# An antibody Fv against heat induced stress protein YflT

Target, YflT: MSEKLKAVVASTFIDKDTKEKHEVGSTYETESPDRISYLQEKGYLEESKHPPEDKGEEGNEENEFPKHSGGGYYELSNGEKVKGKEEAQKAQSDLDAGE

Starting Fv, numbered sequentially along each chain: VH: QVQLVQSGAEVKKPGSSVKVSCKASGYTFDYYLISWVRQAPGQGLEYLGIINPNDGRTNYNEKFKGRVTITADKSTSTAYMELSSLRSEDTAVYYCARGPELFVDTDSGFDVWGQGTMVTVSS VL: DVVMTQSPLSLPVTLGQPASISCRSSQSLVGSYGKNDLYWFQQRPGQSPRRLIYEASNRDSGVPDRFSGSGSGTDFTLKISRVEAEDVGVYYCMQSRKSPYTFGQGTKLEIK

Co-folded model of the target and the binder:
Amino acid sequence: MSEKLKAVVASTFIDKDTKEKHEVGSTYETESPDRISYLQEKGYLEESKHPPEDKGEEGNEENEFPKHSGGGYYELSNGEKVKGKEEAQKAQSDLDAGE
Amino acid sequence: QVQLVQSGAEVKKPGSSVKVSCKASGYTFDYYLISWVRQAPGQGLEYLGIINPNDGRTNYNEKFKGRVTITADKSTSTAYMELSSLRSEDTAVYYCARGPELFVDTDSGFDVWGQGTMVTVSS
Amino acid sequence: DVVMTQSPLSLPVTLGQPASISCRSSQSLVGSYGKNDLYWFQQRPGQSPRRLIYEASNRDSGVPDRFSGSGSGTDFTLKISRVEAEDVGVYYCMQSRKSPYTFGQGTKLEIK
């Protein structure tokens, strides 16, 4: 059983599956991270404030690469976008090694 | 019949304001966003902003910050766009369009457009 | 702002021939769920814009099947398999991935 994810509603929307209206200021819950991200991108949910886990260390700071850019894509320090977190980490590591 | 019917053409002087109405019929007004788009003569389309009629929240094109105000009245199924401090370059046809559904599973808005309202700004 | 670049800007076509219009975005239009936030509109002379395609490839009901949309990410194409006289007008792409929503410059299709 997955944990429920929660976010504050930023603009009123209607859940297609339940037909429930989710009004501004209420709490929306789902088991799907993709659903949270989608609704945040469209402006219906407030953005997440916490980087959930400390990225490991060492250059895993705010301005570090690879940088998540949405839709499962990650932006590398050279401006390229790579799909998949592991693939992007490898590609960024290769860039770092050449620098 | 899903329709958006806009108010009539306007002639305005520089420095004044204009308020265009957009009355919706044939669908549940609260289920869709409403957007405003303009087109200067011989030019392309330019987005002004969008409103959620359920809570009055808006998102505006920053280019028009401080000059555009979009409102909606659920009791009359009517959206409004007000543009202030008019300049000659604001001469355009102003359209309202039905935005995305508030059911939010698909980005399928902009399917119904008003007939357009010509706003002419001249001294 | 996301810049939308159309080419060509002027497209004279012989009746019955195919037409192709390119739209490129300065940023990826792929949202969550893998859908592209990209529209195509037709504006006939003297008329309001009319939606043809949403989500890059979904054709509206009532739009002839000679119209098709394709592409993903940053590169999108609208194709008309056989141009008819009623297809004269200006065609616009629009992105709805990022605010403000932005349109391409338009492509004027004419019969030569």

Every structure and outcome here was computed, and none rests on a binding measurement.

## CDR-H3 and its neighbours

Round 1 tried the heavy-chain edit H:Val104Tyr, which was predicted to be neutral. The valine had rested against target Phe13, Leu39 and Tyr44 (binder residues carry H: or L:, target residues no prefix). Tyrosine kept the first two, gave up Tyr44, and added hydrogen bonds to Arg35 and the Ile14 backbone. The gains and losses may have cancelled, and the starting design remained the incumbent.

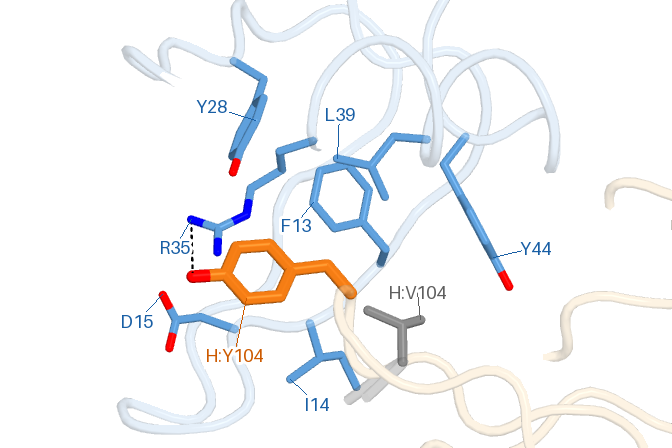
H:Val104Tyr near target Phe13, Arg35, Leu39 and Tyr44, with the old side chain gray, the new one orange and target residues blue. Throughout, dashed lines are the polar contacts of just the one model drawn; only those that persist from model to model count as bonds in the text.

In round 2, H:Glu101Ser ranked better and became the incumbent. Both side chains only grazed Tyr44, so the effect was probably indirect. Further along the loop, H:Val104 gained a main-chain hydrogen bond with Ile14 and H:Asp105 gained a hydrogen bond and packing with Tyr38, although H:Leu102 left Phe13 and Tyr44. A small, uncharged residue may have let CDR-H3 settle differently.

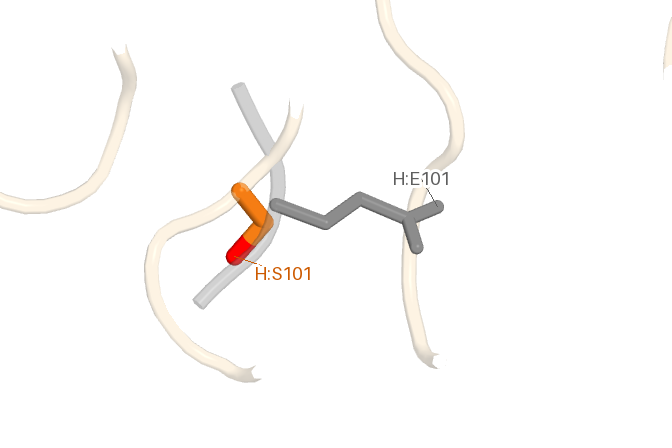
H:Glu101Ser, with no target residue near enough to be drawn.

Round 3 combined H:Asn52Met with H:Val104Ala and ranked far worse. In CDR-H2, the asparagine had hydrogen-bonded to Ser11 and the Thr12 backbone, while the valine had sat among Phe13, Tyr38, Leu39 and Tyr44. The variant could not be placed reliably on the target. Methionine lacks the amide and alanine covers less surface, so either edit could have been responsible.

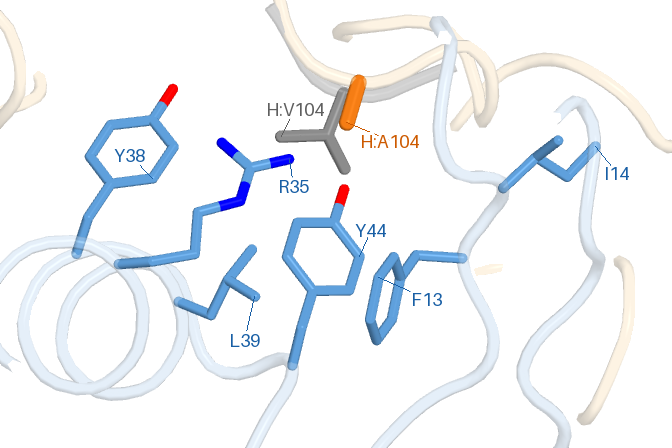
H:Val104Ala laid onto the earlier pose, among target Phe13, Tyr38, Leu39 and Tyr44.

H:Val104Met, alone in round 4, was predicted to destabilize the complex. The binder moved, leaving methionine away from the hydrophobic patch and just brushing Val24, and H:Asp105 lost its hold on Arg35 and Tyr38. Since the larger tyrosine had been tolerated earlier, bulk alone seemed an unlikely cause. A flexible, unbranched chain may simply have anchored the loop less well.

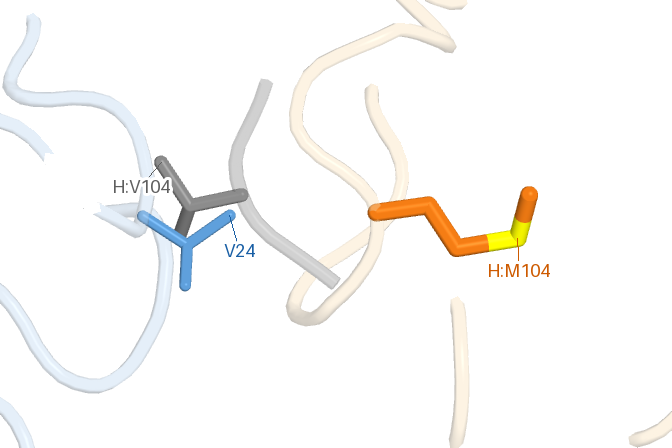
H:Val104Met beside target Val24, with the old binder laid onto the new pose.

## Position H:103 and the flanking loops

Round 5 paired H:Phe103Ile with L:Tyr33Glu, and the modelled interaction got stronger. Phenylalanine had touched only Ile14, whereas isoleucine, in a shifted pose, also reached Lys16. In CDR-L1, the tyrosine's packing against Tyr38 gave way to a salt bridge between glutamate and Lys16, despite the nearby negative charge of Asp17. Engaging both the aliphatic stem and the charge of that lysine may have helped, but the contributions could not be separated. Both edits were carried forward.

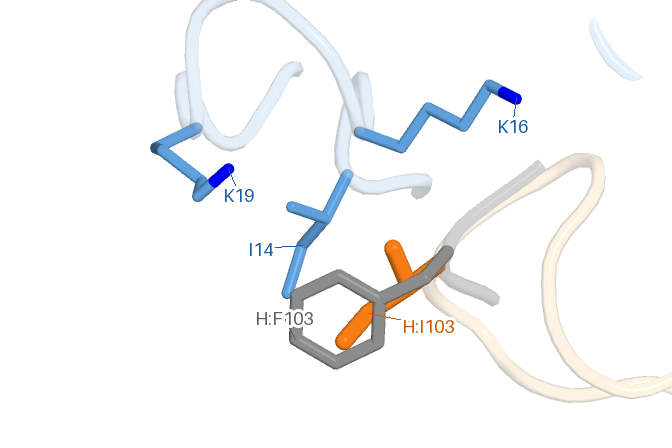
H:Phe103Ile with target Ile14, Lys16 and Lys19.

In round 6, H:Ile103Glu and H:Asp105Lys were together predicted to be strongly deleterious. The glutamate stayed against Ile14 and paired with Lys19. The lysine, however, put a positive charge beside Arg35, where aspartate had formed a salt bridge, and the Tyr38 hydrogen bond disappeared. As the pose changed, L:Glu33 also lost Lys16. Repulsion from Arg35 was a plausible cause, though not an isolated one.

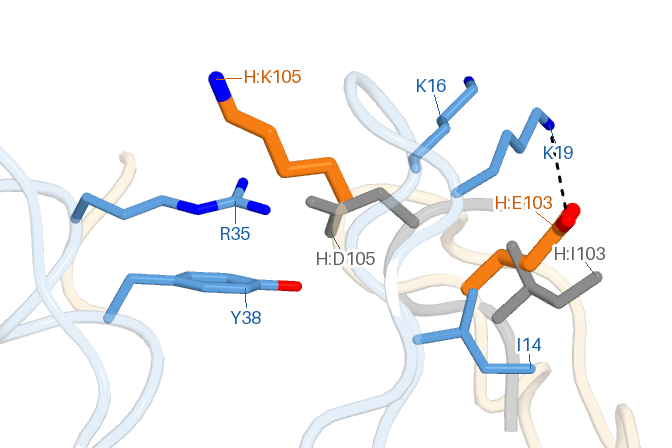
H:Ile103Glu and H:Asp105Lys with target Ile14, Lys16, Lys19, Arg35 and Tyr38.

Round 7 introduced H:Asn54Ala and L:Gly31Asn, a pair predicted to stabilize the complex. The old residues had made only glancing contacts, H:Asn54 with Thr12 and Lys21, and L:Gly31 with Tyr38. Now alanine lay against Thr12 and the new asparagine against Tyr38. The binder shifted, restoring the contact of H:Val104 with Leu39 while L:Glu33 exchanged Lys16 for Arg35. Closer packing on both flanks may have accounted for the gain, and this variant became the incumbent.

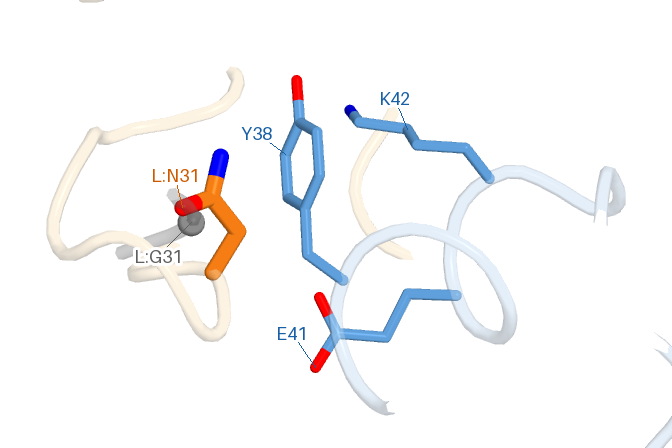
L:Gly31Asn near target Tyr38, Glu41 and Lys42, with the old binder laid onto the new pose.

With H:Ile103Asp in round 8, the modelled interaction got weaker. Aspartate formed a salt bridge with Lys19 in an altered pose, but surrendered isoleucine's packing against Ile14 and Lys16. This single edit suggested that nonpolar contact mattered more here than pairing with a nearby lysine.

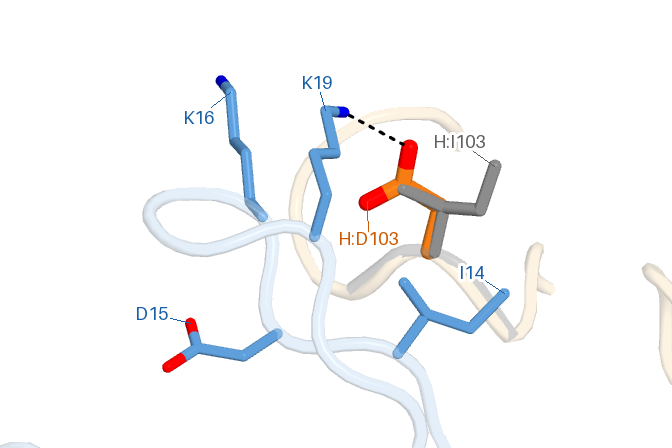
H:Ile103Asp with target Ile14, Asp15, Lys16 and Lys19.

Round 9, H:Ile103Leu with L:Glu33Trp, ranked about level with the incumbent and was not kept. Leucine covered Ile14 and Lys16 as isoleucine had. Tryptophan gave up the Arg35 salt bridge but spread across Asp34, Arg35 and Tyr38 on the target's helix. The broader packing may have offset the lost charge pair.

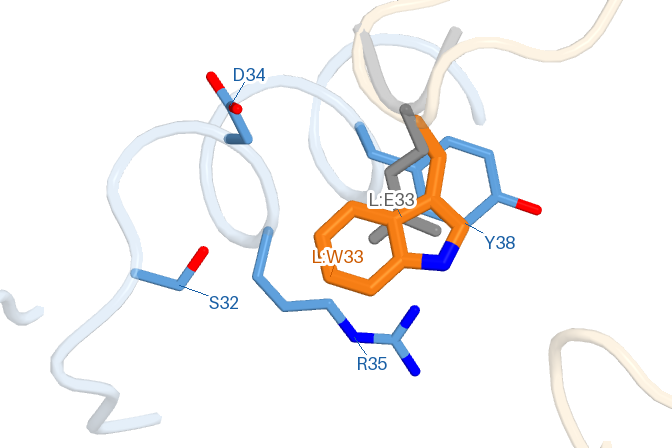
L:Glu33Trp near target Asp34, Arg35 and Tyr38, with the old binder laid onto the new pose.

## Along the target's helix and strand

Round 10 made two CDR-L1 edits, L:Ser32Asp and L:Asp37Ser, and ranked worse. L:Ser32 had hydrogen-bonded to Glu41 through both its backbone and its side chain. Aspartate bonded to the Tyr38 backbone instead and brought a like charge close to Glu41. Meanwhile, serine at L:37 had no lasting contact to replace the salt bridge with Lys42. Both changes looked electrostatically unfavorable, and either could have explained the result.

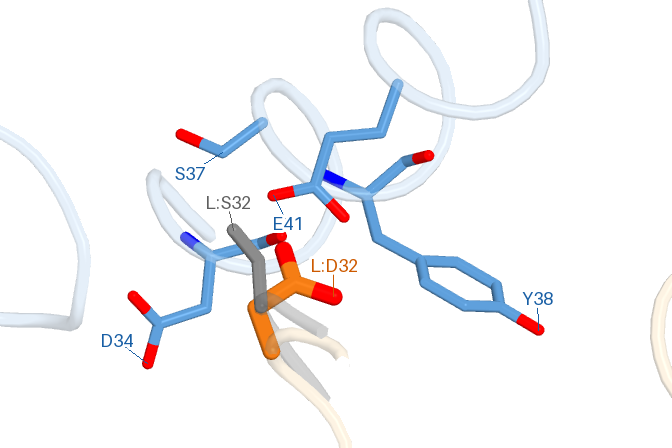
L:Ser32Asp with target Asp34, Ser37, Tyr38 and Glu41.

H:Leu102Pro and L:Val30Leu, in round 11, were predicted to destabilize the complex severely. H:Leu102 had touched Thr12 and shared a main-chain hydrogen bond with Ile14 in the target's strand. Proline leaned on Phe13 and Tyr44 but lacked that bond. Neither residue at L:30 made a consistent contact, so suspicion fell on proline, with its restricted backbone and missing amide hydrogen, although an indirect light-chain effect remained possible.

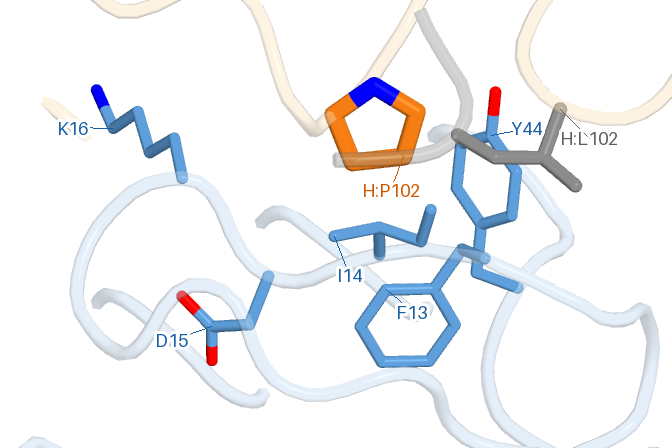
H:Leu102Pro near target Phe13, Ile14 and Tyr44, with the old binder laid onto the new pose.

Round 12 brought H:Arg57Lys and L:Ser32Ala, which were predicted to be neutral, so the incumbent stood. Lysine preserved the arginine's contact with Ser11 and added Val24. Alanine lost the hydroxyl's bond to Glu41, but retained the backbone bond and the fit against Ser37 and Tyr38. Small size thus seemed to matter more at L:32 than the hydroxyl did.

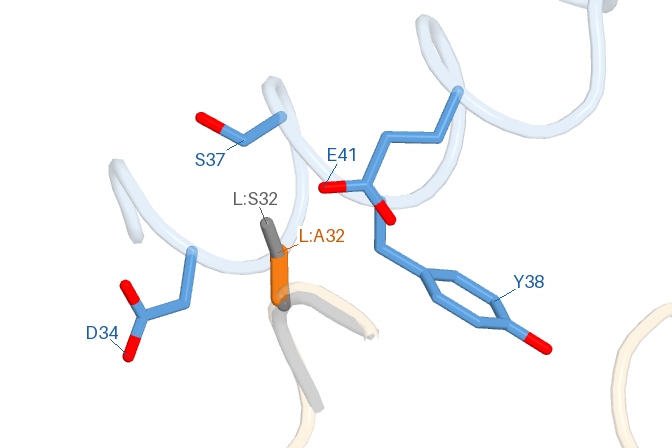
L:Ser32Ala with target Asp34, Ser37, Tyr38 and Glu41.

In round 13, H:Leu102Pro came with H:Ile103Phe, and the design ranked far worse. Proline again met Phe13 and Tyr44 without bonding to Ile14, and phenylalanine kept Ile14 but not Lys16. The disturbance spread to H:Val104, which lost Phe13, Leu39 and its own backbone bond with Ile14. Proline was never tested alone, but two large losses with different partners suggested that this stretch needed its main-chain pairing with the strand.

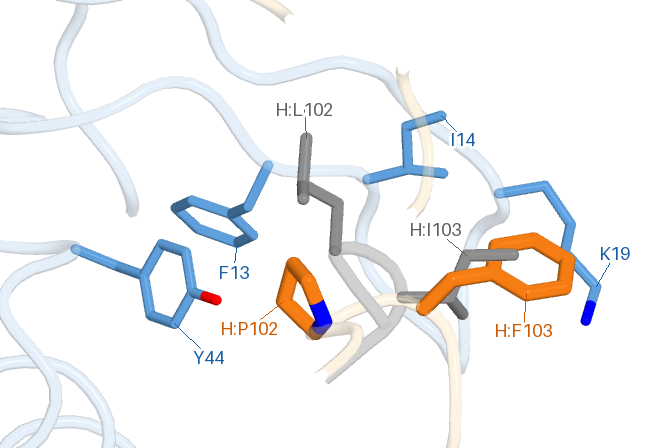
H:Leu102Pro and H:Ile103Phe near target Phe13, Ile14, Lys19 and Tyr44, with the old binder laid onto the new pose.

## CDR-H3 and CDR-L1 around target Tyr38

Round 14 tried H:Asp105Pro with H:Thr106Ser, and the pair was predicted to be beneficial. Aspartate's salt bridge with Arg35 and hydrogen bond to Tyr38 were gone, but proline nestled against Lys16, Arg35 and Tyr38, with its backbone bonded to Lys16. Where threonine had touched Lys16, serine made a backbone hydrogen bond to Tyr38. In the adjusted pose, H:Val104 also gained a main-chain bond with Lys16. Together the edits may have favored a loop shape that extended the strand pairing, and both entered the incumbent.

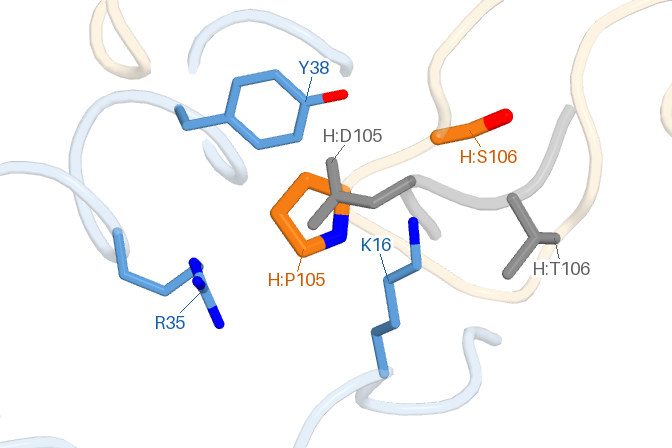
H:Asp105Pro and H:Thr106Ser with target Lys16, Arg35 and Tyr38.

After H:Ser106Trp and L:Glu33Asp in round 15, the modelled interaction was much weaker. Tryptophan lay against Lys16, and the backbone bond from that position to Tyr38 vanished. Aspartate still touched Tyr38 but no longer paired with Arg35, perhaps because it was one methylene shorter. That salt bridge had been given up without net cost in round 9, so its loss need not have been the whole explanation.

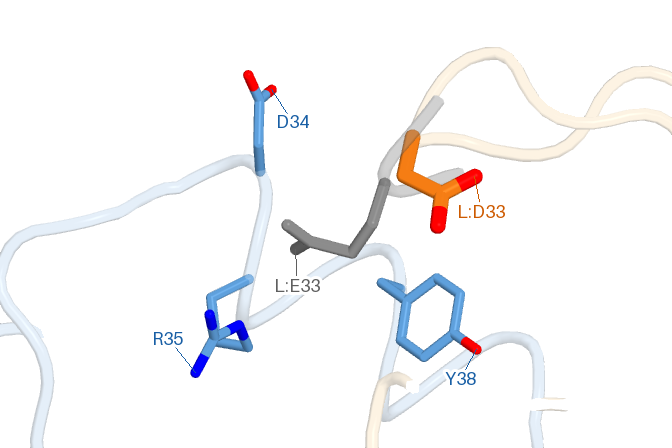
L:Glu33Asp with target Asp34, Arg35 and Tyr38.

Round 16 combined H:Val104Met and L:Ser32Asn, which were predicted to be strongly deleterious. Methionine kept the Ile14 backbone bond but abandoned Phe13, Leu39 and Tyr44 to lie against Lys16, while H:Pro105 and H:Ser106 lost their helix contacts. Asparagine hydrogen-bonded to Ser37 and Glu41, but lacked serine's backbone bond and its contacts with Asp34 and Tyr38. The vacated hydrophobic patch echoed round 4, though both edits may have contributed.

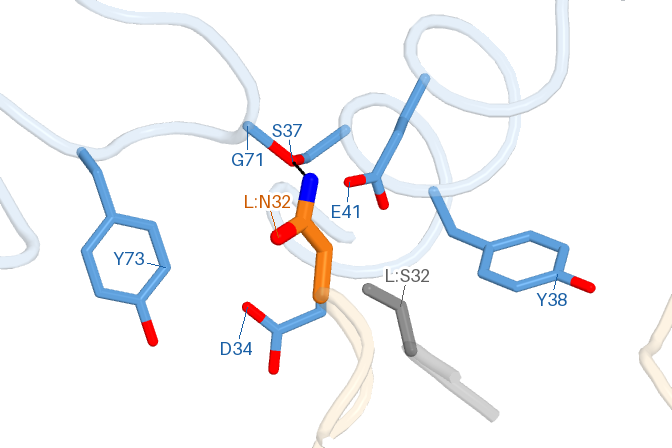
L:Ser32Asn with target Asp34, Ser37, Tyr38 and Glu41.

## The whole interface

The incumbent from round 14 was the best design overall and ranked far better than the start. It carried H:Asn54Ala, H:Glu101Ser, H:Phe103Ile, H:Asp105Pro, H:Thr106Ser, L:Gly31Asn and L:Tyr33Glu, and its interface was predicted with confidence.

Final Fv: VH: QVQLVQSGAEVKKPGSSVKVSCKASGYTFDYYLISWVRQAPGQGLEYLGIINPADGRTNYNEKFKGRVTITADKSTSTAYMELSSLRSEDTAVYYCARGPSLIVPSDSGFDVWGQGTMVTVSS VL: DVVMTQSPLSLPVTLGQPASISCRSSQSLVNSEGKNDLYWFQQRPGQSPRRLIYEASNRDSGVPDRFSGSGSGTDFTLKISRVEAEDVGVYYCMQSRKSPYTFGQGTKLEIK

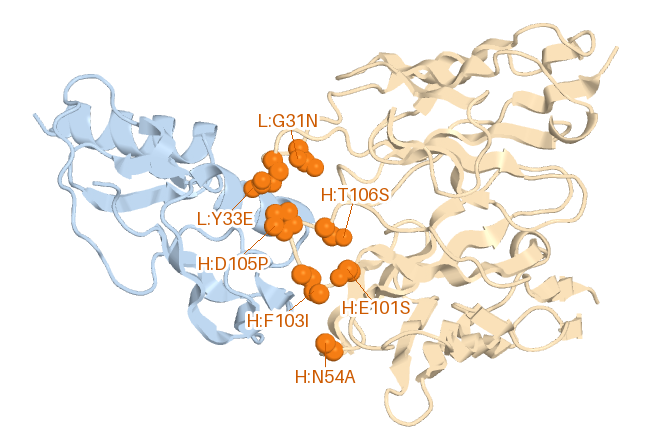
The whole final complex, with the target pale blue, the binder pale orange and side chains that differ from the start as orange spheres.

The predictions favored a CDR-H3 that paired its backbone with target Ile14 and Lys16 through H:102 and H:104. They preferred a branched aliphatic residue at H:103 and valine at H:104 over Phe13, Leu39 and Tyr44, although tyrosine was tolerated there in the starting design. Serine suited H:101, and proline followed by serine suited H:105 and H:106, next to Tyr38.

On one flank, the favored design kept H:Asn52 and H:Asp55 hydrogen-bonded to Ser11 and Thr12, with alanine at H:54. On the other, it set L:Asn31 and a small, neutral L:32 against the helix, and matched Arg35, Lys42 and Glu41 with L:Glu33, L:Asp37 and L:Arg97, respectively.

The predictions argued most directly against aspartate at H:103 and methionine at H:104. On the less certain evidence of paired edits, they also disfavored proline at H:102, lysine at H:105, an acid at L:32, removal of the acid at L:37, tryptophan at H:106 with aspartate at L:33, and methionine at H:52 with alanine at H:104.